Biochemist: What is the starting design, and how does it sit on its target? Here are the sequences.

Target, a YdhG-like domain-containing protein from unclassified Parcubacteria: MAEPKTKVTKASVEKFLSGIKDAQKREDCTAISKMMEKAIKSKTEMWGASIVGFGRRTYTYANGKEGEWMVIGFAPRKQNIALYGLKVFTMTTAGLQEKKGENDFLLKLGKYKEGGGCLYINRLSDIDTKELEKITKLAVSRNK

Starting minibinder, 63 residues: SASFLQNYPLILGVLLEMYDGESDVFKKFLKKVKKIDVDSPDAEKEFKKIFEEMIDELERRNQ

Predicted starting complex, target first:
Amino acid sequence: MAEPKTKVTKASVEKFLSGIKDAQKREDCTAISKMMEKAIKSKTEMWGASIVGFGRRTYTYANGKEGEWMVIGFAPRKQNIALYGLKVFTMTTAGLQEKKGENDFLLKLGKYKEGGGCLYINRLSDIDTKELEKITKLAVSRNK
Amino acid sequence: SASFLQNYPLILGVLLEMYDGESDVFKKFLKKVKKIDVDSPDAEKEFKKIFEEMIDELERRNQ
């Protein structure tokens, strides 16, 4: 039975990263992990089987229970790397929305695609890592 | 007001990626959220209930 994807695990982040078979993906994910850890200076944890999350933010369920969620994170995917927590969103009853100009800092990032709530990059070399570091620090600042 | 919604963009974004094969579940969630009267005193309670229902369904399908 697979571990719940919404749950922190005790699995080693270092072991997960070293186990990535594709050398380029392993190198890219290791660099991203070091960058995010440095930016937030907070606990690094595996979420589910394949998400590396940084920091925690509390939220409350309808039944009064509290949960925690990562502030920023990433996940290696077969064809790309997903980056979480970097975009600015407004949540409305229509869903997640971006106000005009709100994410213009991404224009300098390089080659990326957008998902529902995340960014996708194919390789770290497709983007400007100095811009990614800046964006990551801004994201951490917004969520502390 | 709808300020409570700003507590959820991060977790919703990650859930969308964690369960990327379950788009029908997310579409149903958003349809229910769209019907919330954000000025109602019960708006946040209703949202949390709908959000929990989405989480429960995602977990059930992927056990």

Structural biologist: The predictions give it no settled position on the target. Every structure and every judgment of binding here is computed, not measured. Each step is compared with the reference, the best design up to that point.

Biochemist: The first step combines D20N and I36V, both in binder loops. How does it fare?

Structural biologist: Without a reliable pose, neither old residue has assignable contacts. The pair is computed to be unfavorable, so the start remains the reference. The variant is also unplaced, leaving no structural explanation.

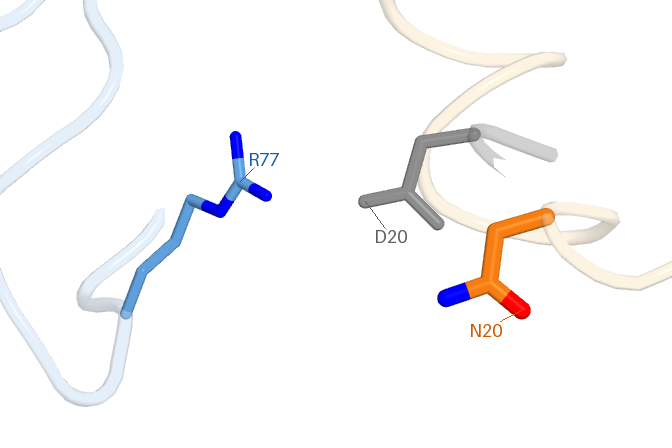
D20N near target R77, with the old side chain gray, the new one orange and target residues blue. Here and below, any dashes link polar atoms that lie close in one sampled model; the text follows the consensus of the predictions, so the two can differ.

Biochemist: What about L16M in helix 1 with K34P in helix 2?

Structural biologist: Again, the old residues have no known partners. This variant is expected to be a stronger binder and becomes the reference. A pose emerges, with M16 against target L96 and G116, and P34 against target A94. Flexible methionine and nonpolar proline may suit these uncharged loops, but neither can be credited alone.

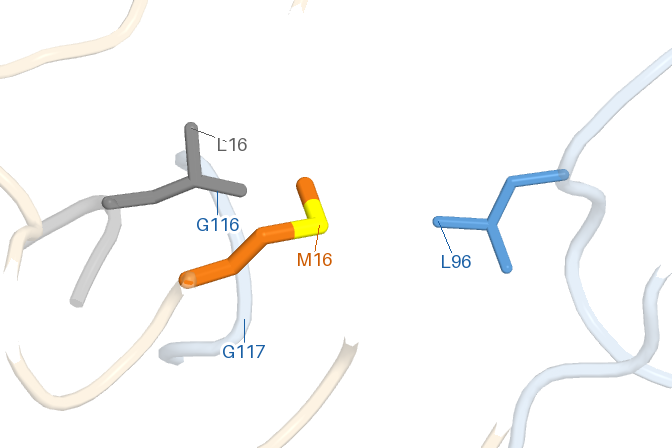
L16M with target L96, G116 and G117.

Biochemist: And E17M in helix 1 together with E59L in helix 3?

Structural biologist: E17 hydrogen-bonds to target W69 and the G85 backbone, nestling against W69, Y84, G117 and C118. E59 touches target A2 and bonds to its backbone. The pair is predicted to diminish binding sharply and is discarded. No dependable pose survives. Neither replacement can reproduce a carboxylate's hydrogen bonds, though this step cannot divide the blame.

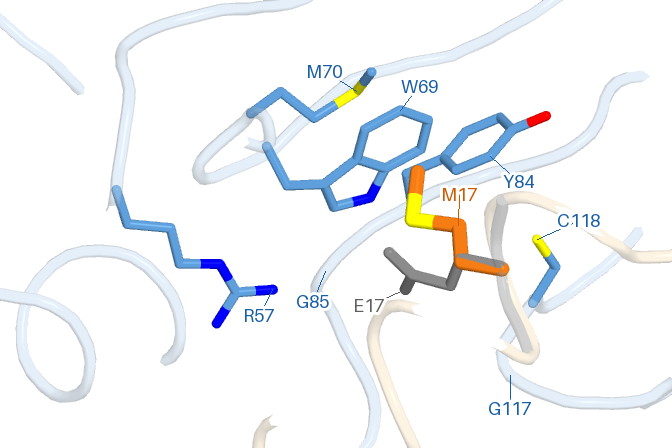
E17M laid onto the earlier design's pose, with target R57, W69, Y84 and G85.

Biochemist: What does Y19K do, in the loop after helix 1?

Structural biologist: Y19 rests on target K5 and hydrogen-bonds to the target's E3 backbone. Lysine is expected to hurt badly, so tyrosine stays. The pose becomes uncertain, perhaps because the ring is gone and a positive charge now neighbors K5.

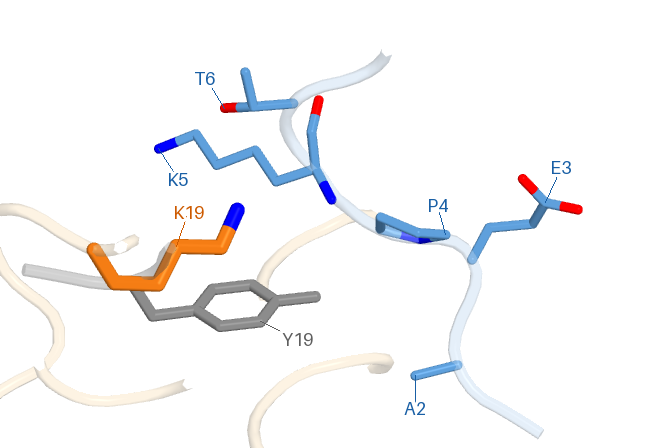
Y19K laid onto the earlier design's pose, with target E3, P4 and K5.

Biochemist: And Y19L?

Structural biologist: It replaces the same contacts with target E3 and K5. Leucine is predicted to be deleterious, though less so than lysine, and is dropped. It also lacks a credible pose, suggesting that hydrophobic bulk alone cannot replace tyrosine.

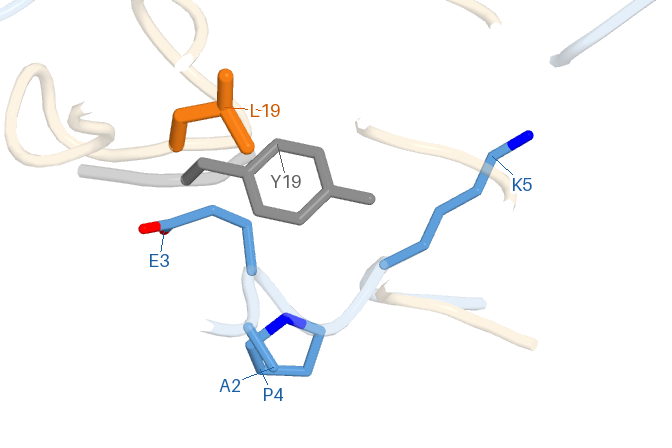
Y19L with target E3, P4 and K5.

Biochemist: How about Y19R?

Structural biologist: Once more, tyrosine's hold on target E3 and K5 is at stake. Arginine is computed to be strongly unfavorable, and Y19 remains. This variant cannot be placed reliably either. All three results fit a need for the ring or its hydroxyl, with an extra penalty for positive charge.

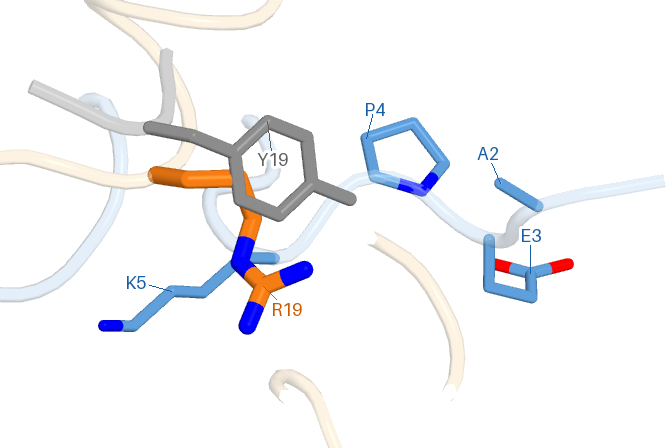
Y19R laid onto the earlier design's pose, with target E3, P4 and K5.

Biochemist: What happens with P9Q, in helix 1?

Structural biologist: P9 lies against target loop residues F89, T90 and M91. Glutamine is predicted to boost binding greatly, giving a new reference. Q9 touches T90 and hydrogen-bonds to the F89 and M91 backbones. Elsewhere, binder M16 gains a backbone-to-backbone hydrogen bond with target G117, and binder E17 a salt bridge with target R57. The amide probably satisfies exposed loop backbone, and removing proline may also steady the helix.

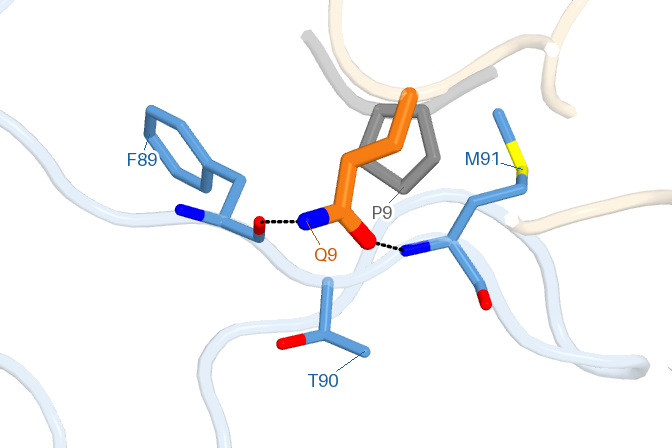
P9Q with target F89, T90 and M91.

Biochemist: Back in the loop, what about D20S?

Structural biologist: D20 now forms a salt bridge with target R77, touches C118 and hydrogen-bonds to Y120. The serine variant is expected to be a weaker binder and is set aside. Of those contacts, S20 keeps only the Y120 bond, so the lost charge pair is a likely cause.

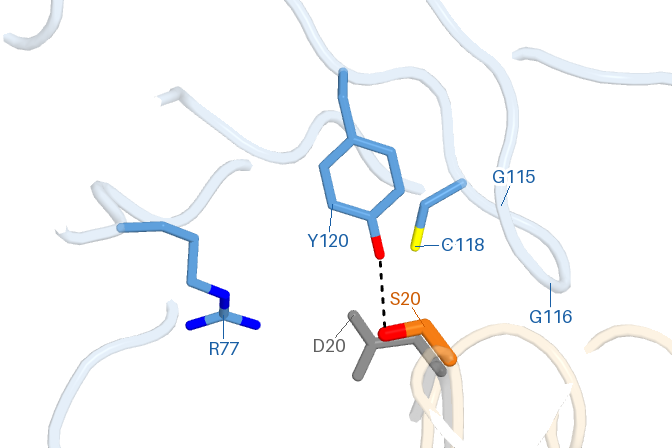
D20S with target R77, C118 and Y120.

Biochemist: And E17L on its own?

Structural biologist: E17 pairs with target R57, bonds to W69 and the G85 backbone, and fits against Y84, G117 and C118. Leucine is predicted to be highly deleterious, so glutamate stays. The binder loses its defined position. Despite the aromatic surroundings, this site apparently needs a polar group to satisfy its partners.

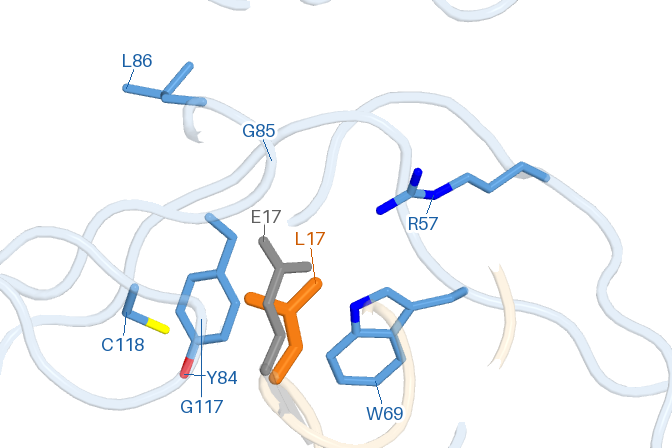
E17L laid onto the earlier design's pose, with target R57, W69, Y84 and G85.

Biochemist: What does L10W do in helix 1?

Structural biologist: L10 leans on R57 and Y59 in a target strand. Tryptophan is expected to hurt considerably and is rejected. W10 touches only R57, and binder E17 loses its salt bridge to that arginine. The large ring may disturb a residue that both binder positions share.

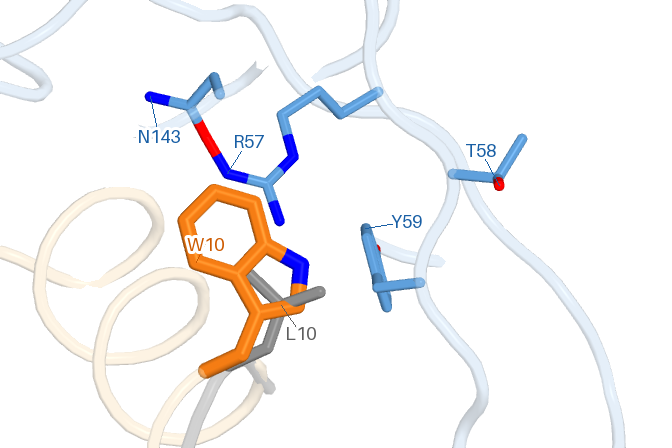
L10W with target R57, T58 and Y59.

Biochemist: And L5I, early in that helix?

Structural biologist: L5 lies along target M91, T92 and T93. Isoleucine is predicted to be neutral, so the reference stands. It touches the same residues, suggesting that this loop accepts either branching pattern.

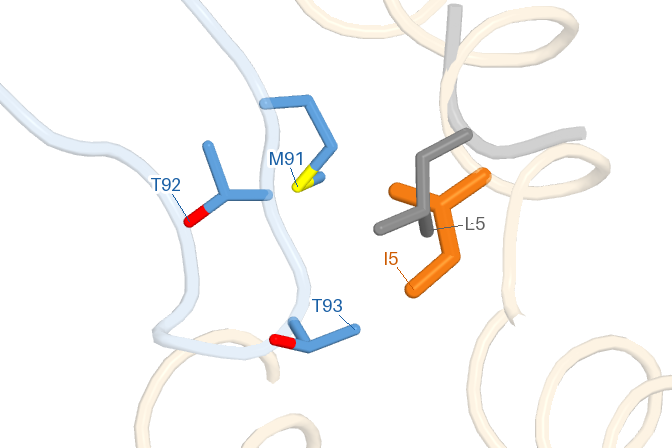
L5I with target M91, T92 and T93.

Biochemist: What about the same substitution farther along, L12I?

Structural biologist: L12 contacts target M91 and L96. Little change in binding is expected, and leucine is kept. I12 retains M91 but loses L96, while small contacts appear elsewhere, such as binder F51 with target A62. These may offset the loss.

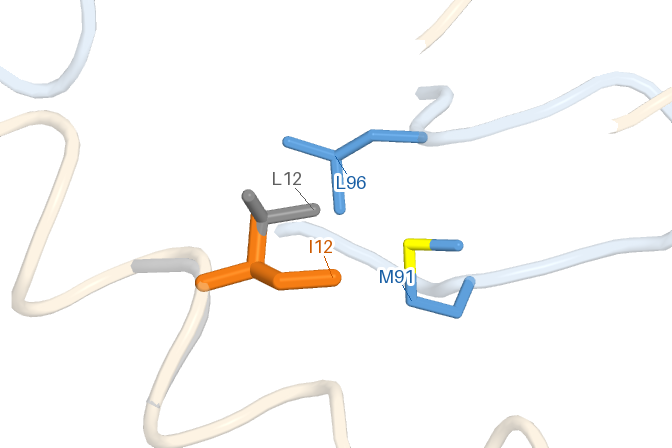
L12I with target M91 and L96.

Biochemist: How does V14L fare, also in helix 1?

Structural biologist: V14 sits against the target's aromatic Y59 and W69. Leucine is predicted to diminish binding and is not adopted. It keeps both partners, but binder L10 loses target Y59, and binder Q9 its bond to target F89. The extra bulk may nudge the helix out of place.

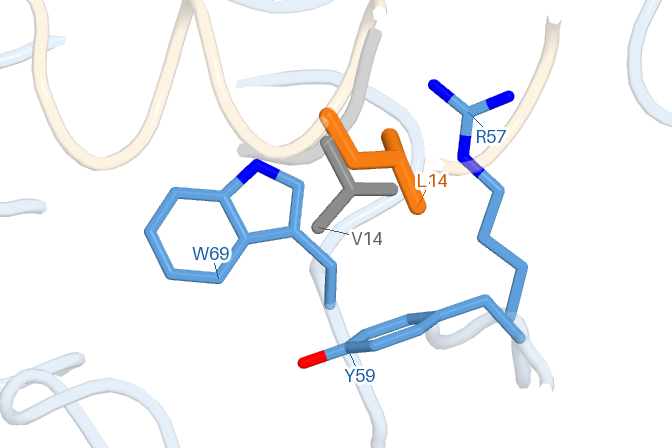
V14L with target R57, Y59 and W69.

Biochemist: And E17D?

Structural biologist: Glutamate reaches target R57, W69 and the G85 backbone from among Y84, G117 and C118. Aspartate is computed to be very unfavorable, leaving the reference unchanged. The pose shifts, and D17 bonds to the G85 and C118 backbones but misses R57 and W69. The charge is the same, so length seems essential too.

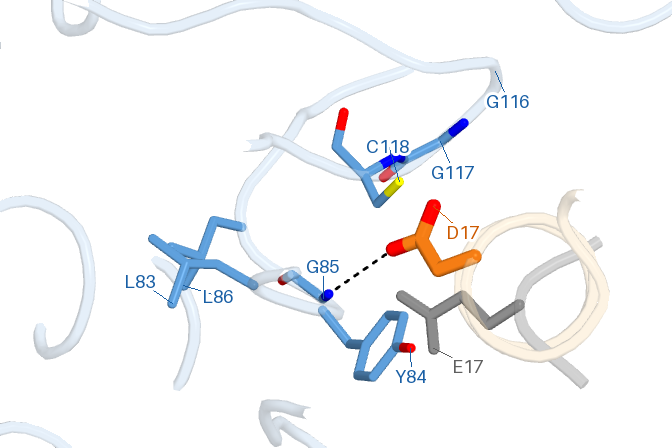
E17D with target Y84, G85, G117 and C118.

Biochemist: What about E52D in helix 3?

Structural biologist: E52 has no consistent partner on the target. The substitution is predicted to be neutral and is not carried forward. D52 only grazes target A62, so this peripheral position probably contributes little with either acid.

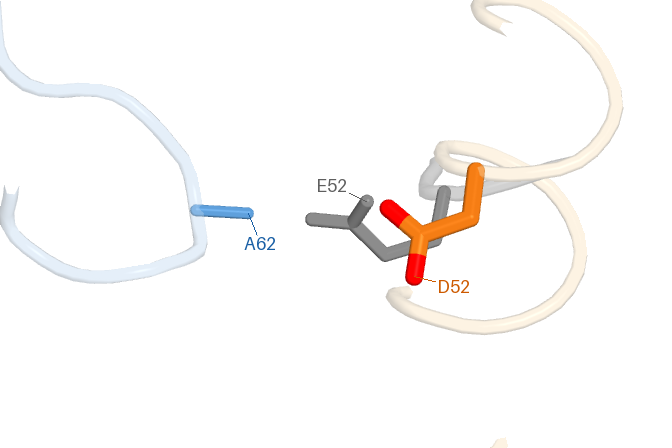
E52D with target A62.

Biochemist: What comes of M18Y in helix 1 with L30Y in helix 2?

Structural biologist: M18 touches target P4, K5 and W69, while L30 meets target L96. Together the substitutions are expected to hurt, and neither is kept. Y18 contacts P4, T6 and W69 and bonds to the K5 backbone, and Y30 stays on L96. However, binder E17 no longer rests against target W69, nor binder Y19 against target K5. Crowding is plausible, but neither tyrosine can be singled out.

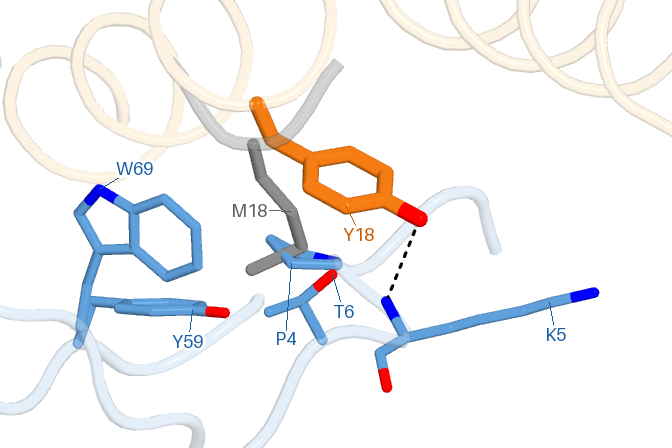
M18Y with target P4, K5, T6 and W69.

Biochemist: And L30N alone?

Structural biologist: Leucine's only partner is target L96. Asparagine is predicted to be beneficial, and this variant becomes the reference. N30 lies against target G95 and hydrogen-bonds to the L96 backbone. Binder Q6 gains a bond to the target's M91 backbone, although binder Q9 loses its bond to F89. A small amide appears to suit this exposed loop backbone better than leucine does.

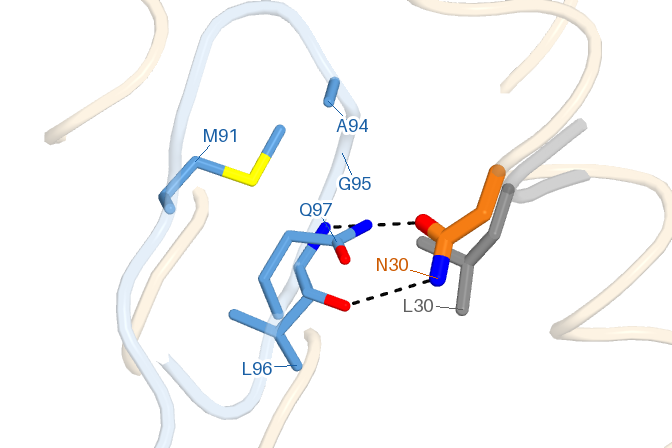
L30N with target A94, G95 and L96.

Biochemist: What if L5I is paired with P34Y?

Structural biologist: In this reference, L5 touches target M91 and T93, and P34 touches target A94. The pair is computed to be unfavorable and is left behind. I5 keeps only M91. Y34 still meets A94, but binder V33 no longer does. Since L5I was predicted to be neutral earlier, the bulky tyrosine is the likelier cause, though the background has changed.

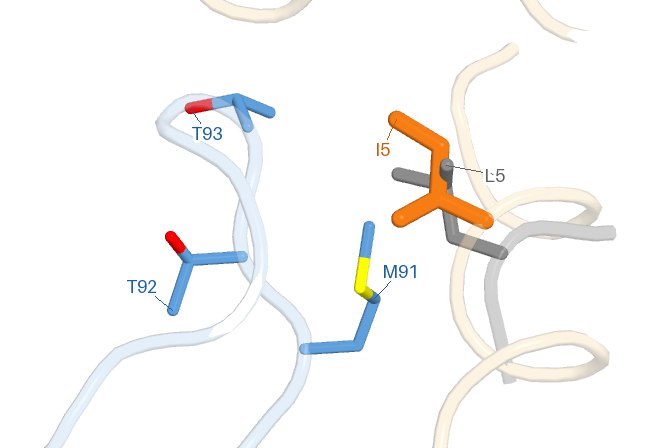
L5I with target M91, T92 and T93.

Biochemist: And E59R, in helix 3?

Structural biologist: E59 touches target A2 and hydrogen-bonds to its backbone. Reversing the charge is expected to make little difference, so glutamate stays. R59 keeps the contact without the bond. That bond seems dispensable, which points to E17M as the likely problem in the earlier pair.

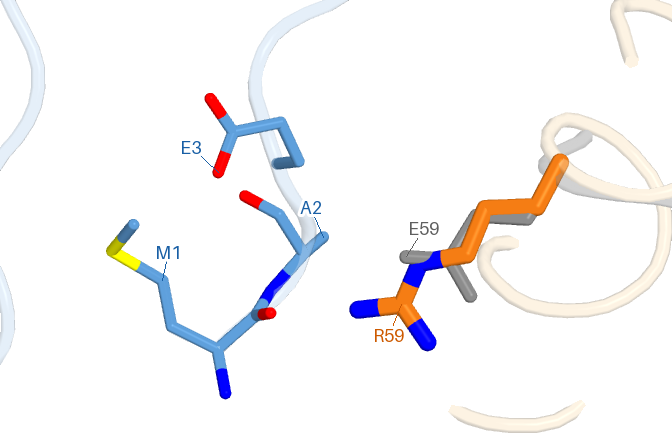
E59R with target M1, A2 and E3.

Biochemist: Which design comes out best overall?

Structural biologist: The one carrying P9Q, L16M, L30N and K34P. It is expected to be a much stronger binder than the start, and its interface is predicted with confidence.

Final sequence: SASFLQNYQLILGVLMEMYDGESDVFKKFNKKVPKIDVDSPDAEKEFKKIFEEMIDELERRNQ

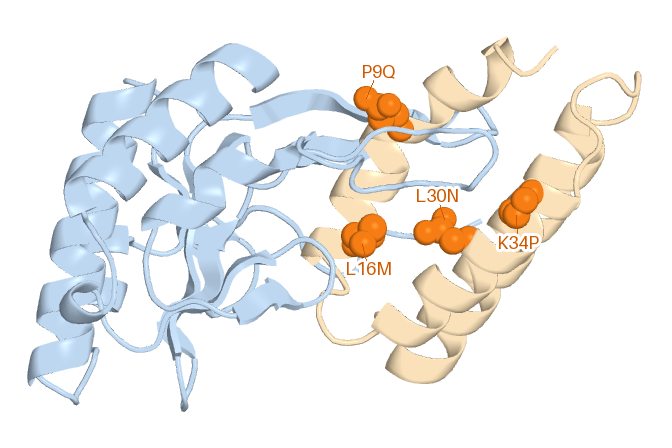
The whole final complex, with the target pale blue, the binder pale orange and side chains that differ from the start as orange spheres.

Biochemist: So what does this target want from a binder?

Structural biologist: The predictions favor an interface carried mainly by helix 1 and the loop after it. Binder position 17 needs glutamate, whose charge and length let it engage target R57, W69 and G85 together. Position 20 favors aspartate facing target R77, and position 19 tyrosine beside target K5.

Against the target's strands, modest hydrophobic residues are favored, with binder L10 on R57 and Y59, and binder V14 on Y59 and W69. The target loop from F89 to L96 takes both nonpolar contacts, from binder L5, L12, M16 and P34, and backbone hydrogen bonds, from the amides of binder Q9 and N30. M16 and P34 are supported only as a pair.

The predictions argue against shortening binder E17 or making it hydrophobic, removing the charge at 20, putting leucine or a positive residue at 19, enlarging 10 or 14, and keeping proline at 9. Positions 5 and 12 tolerate isoleucine, while 52 and 59 seem to matter little.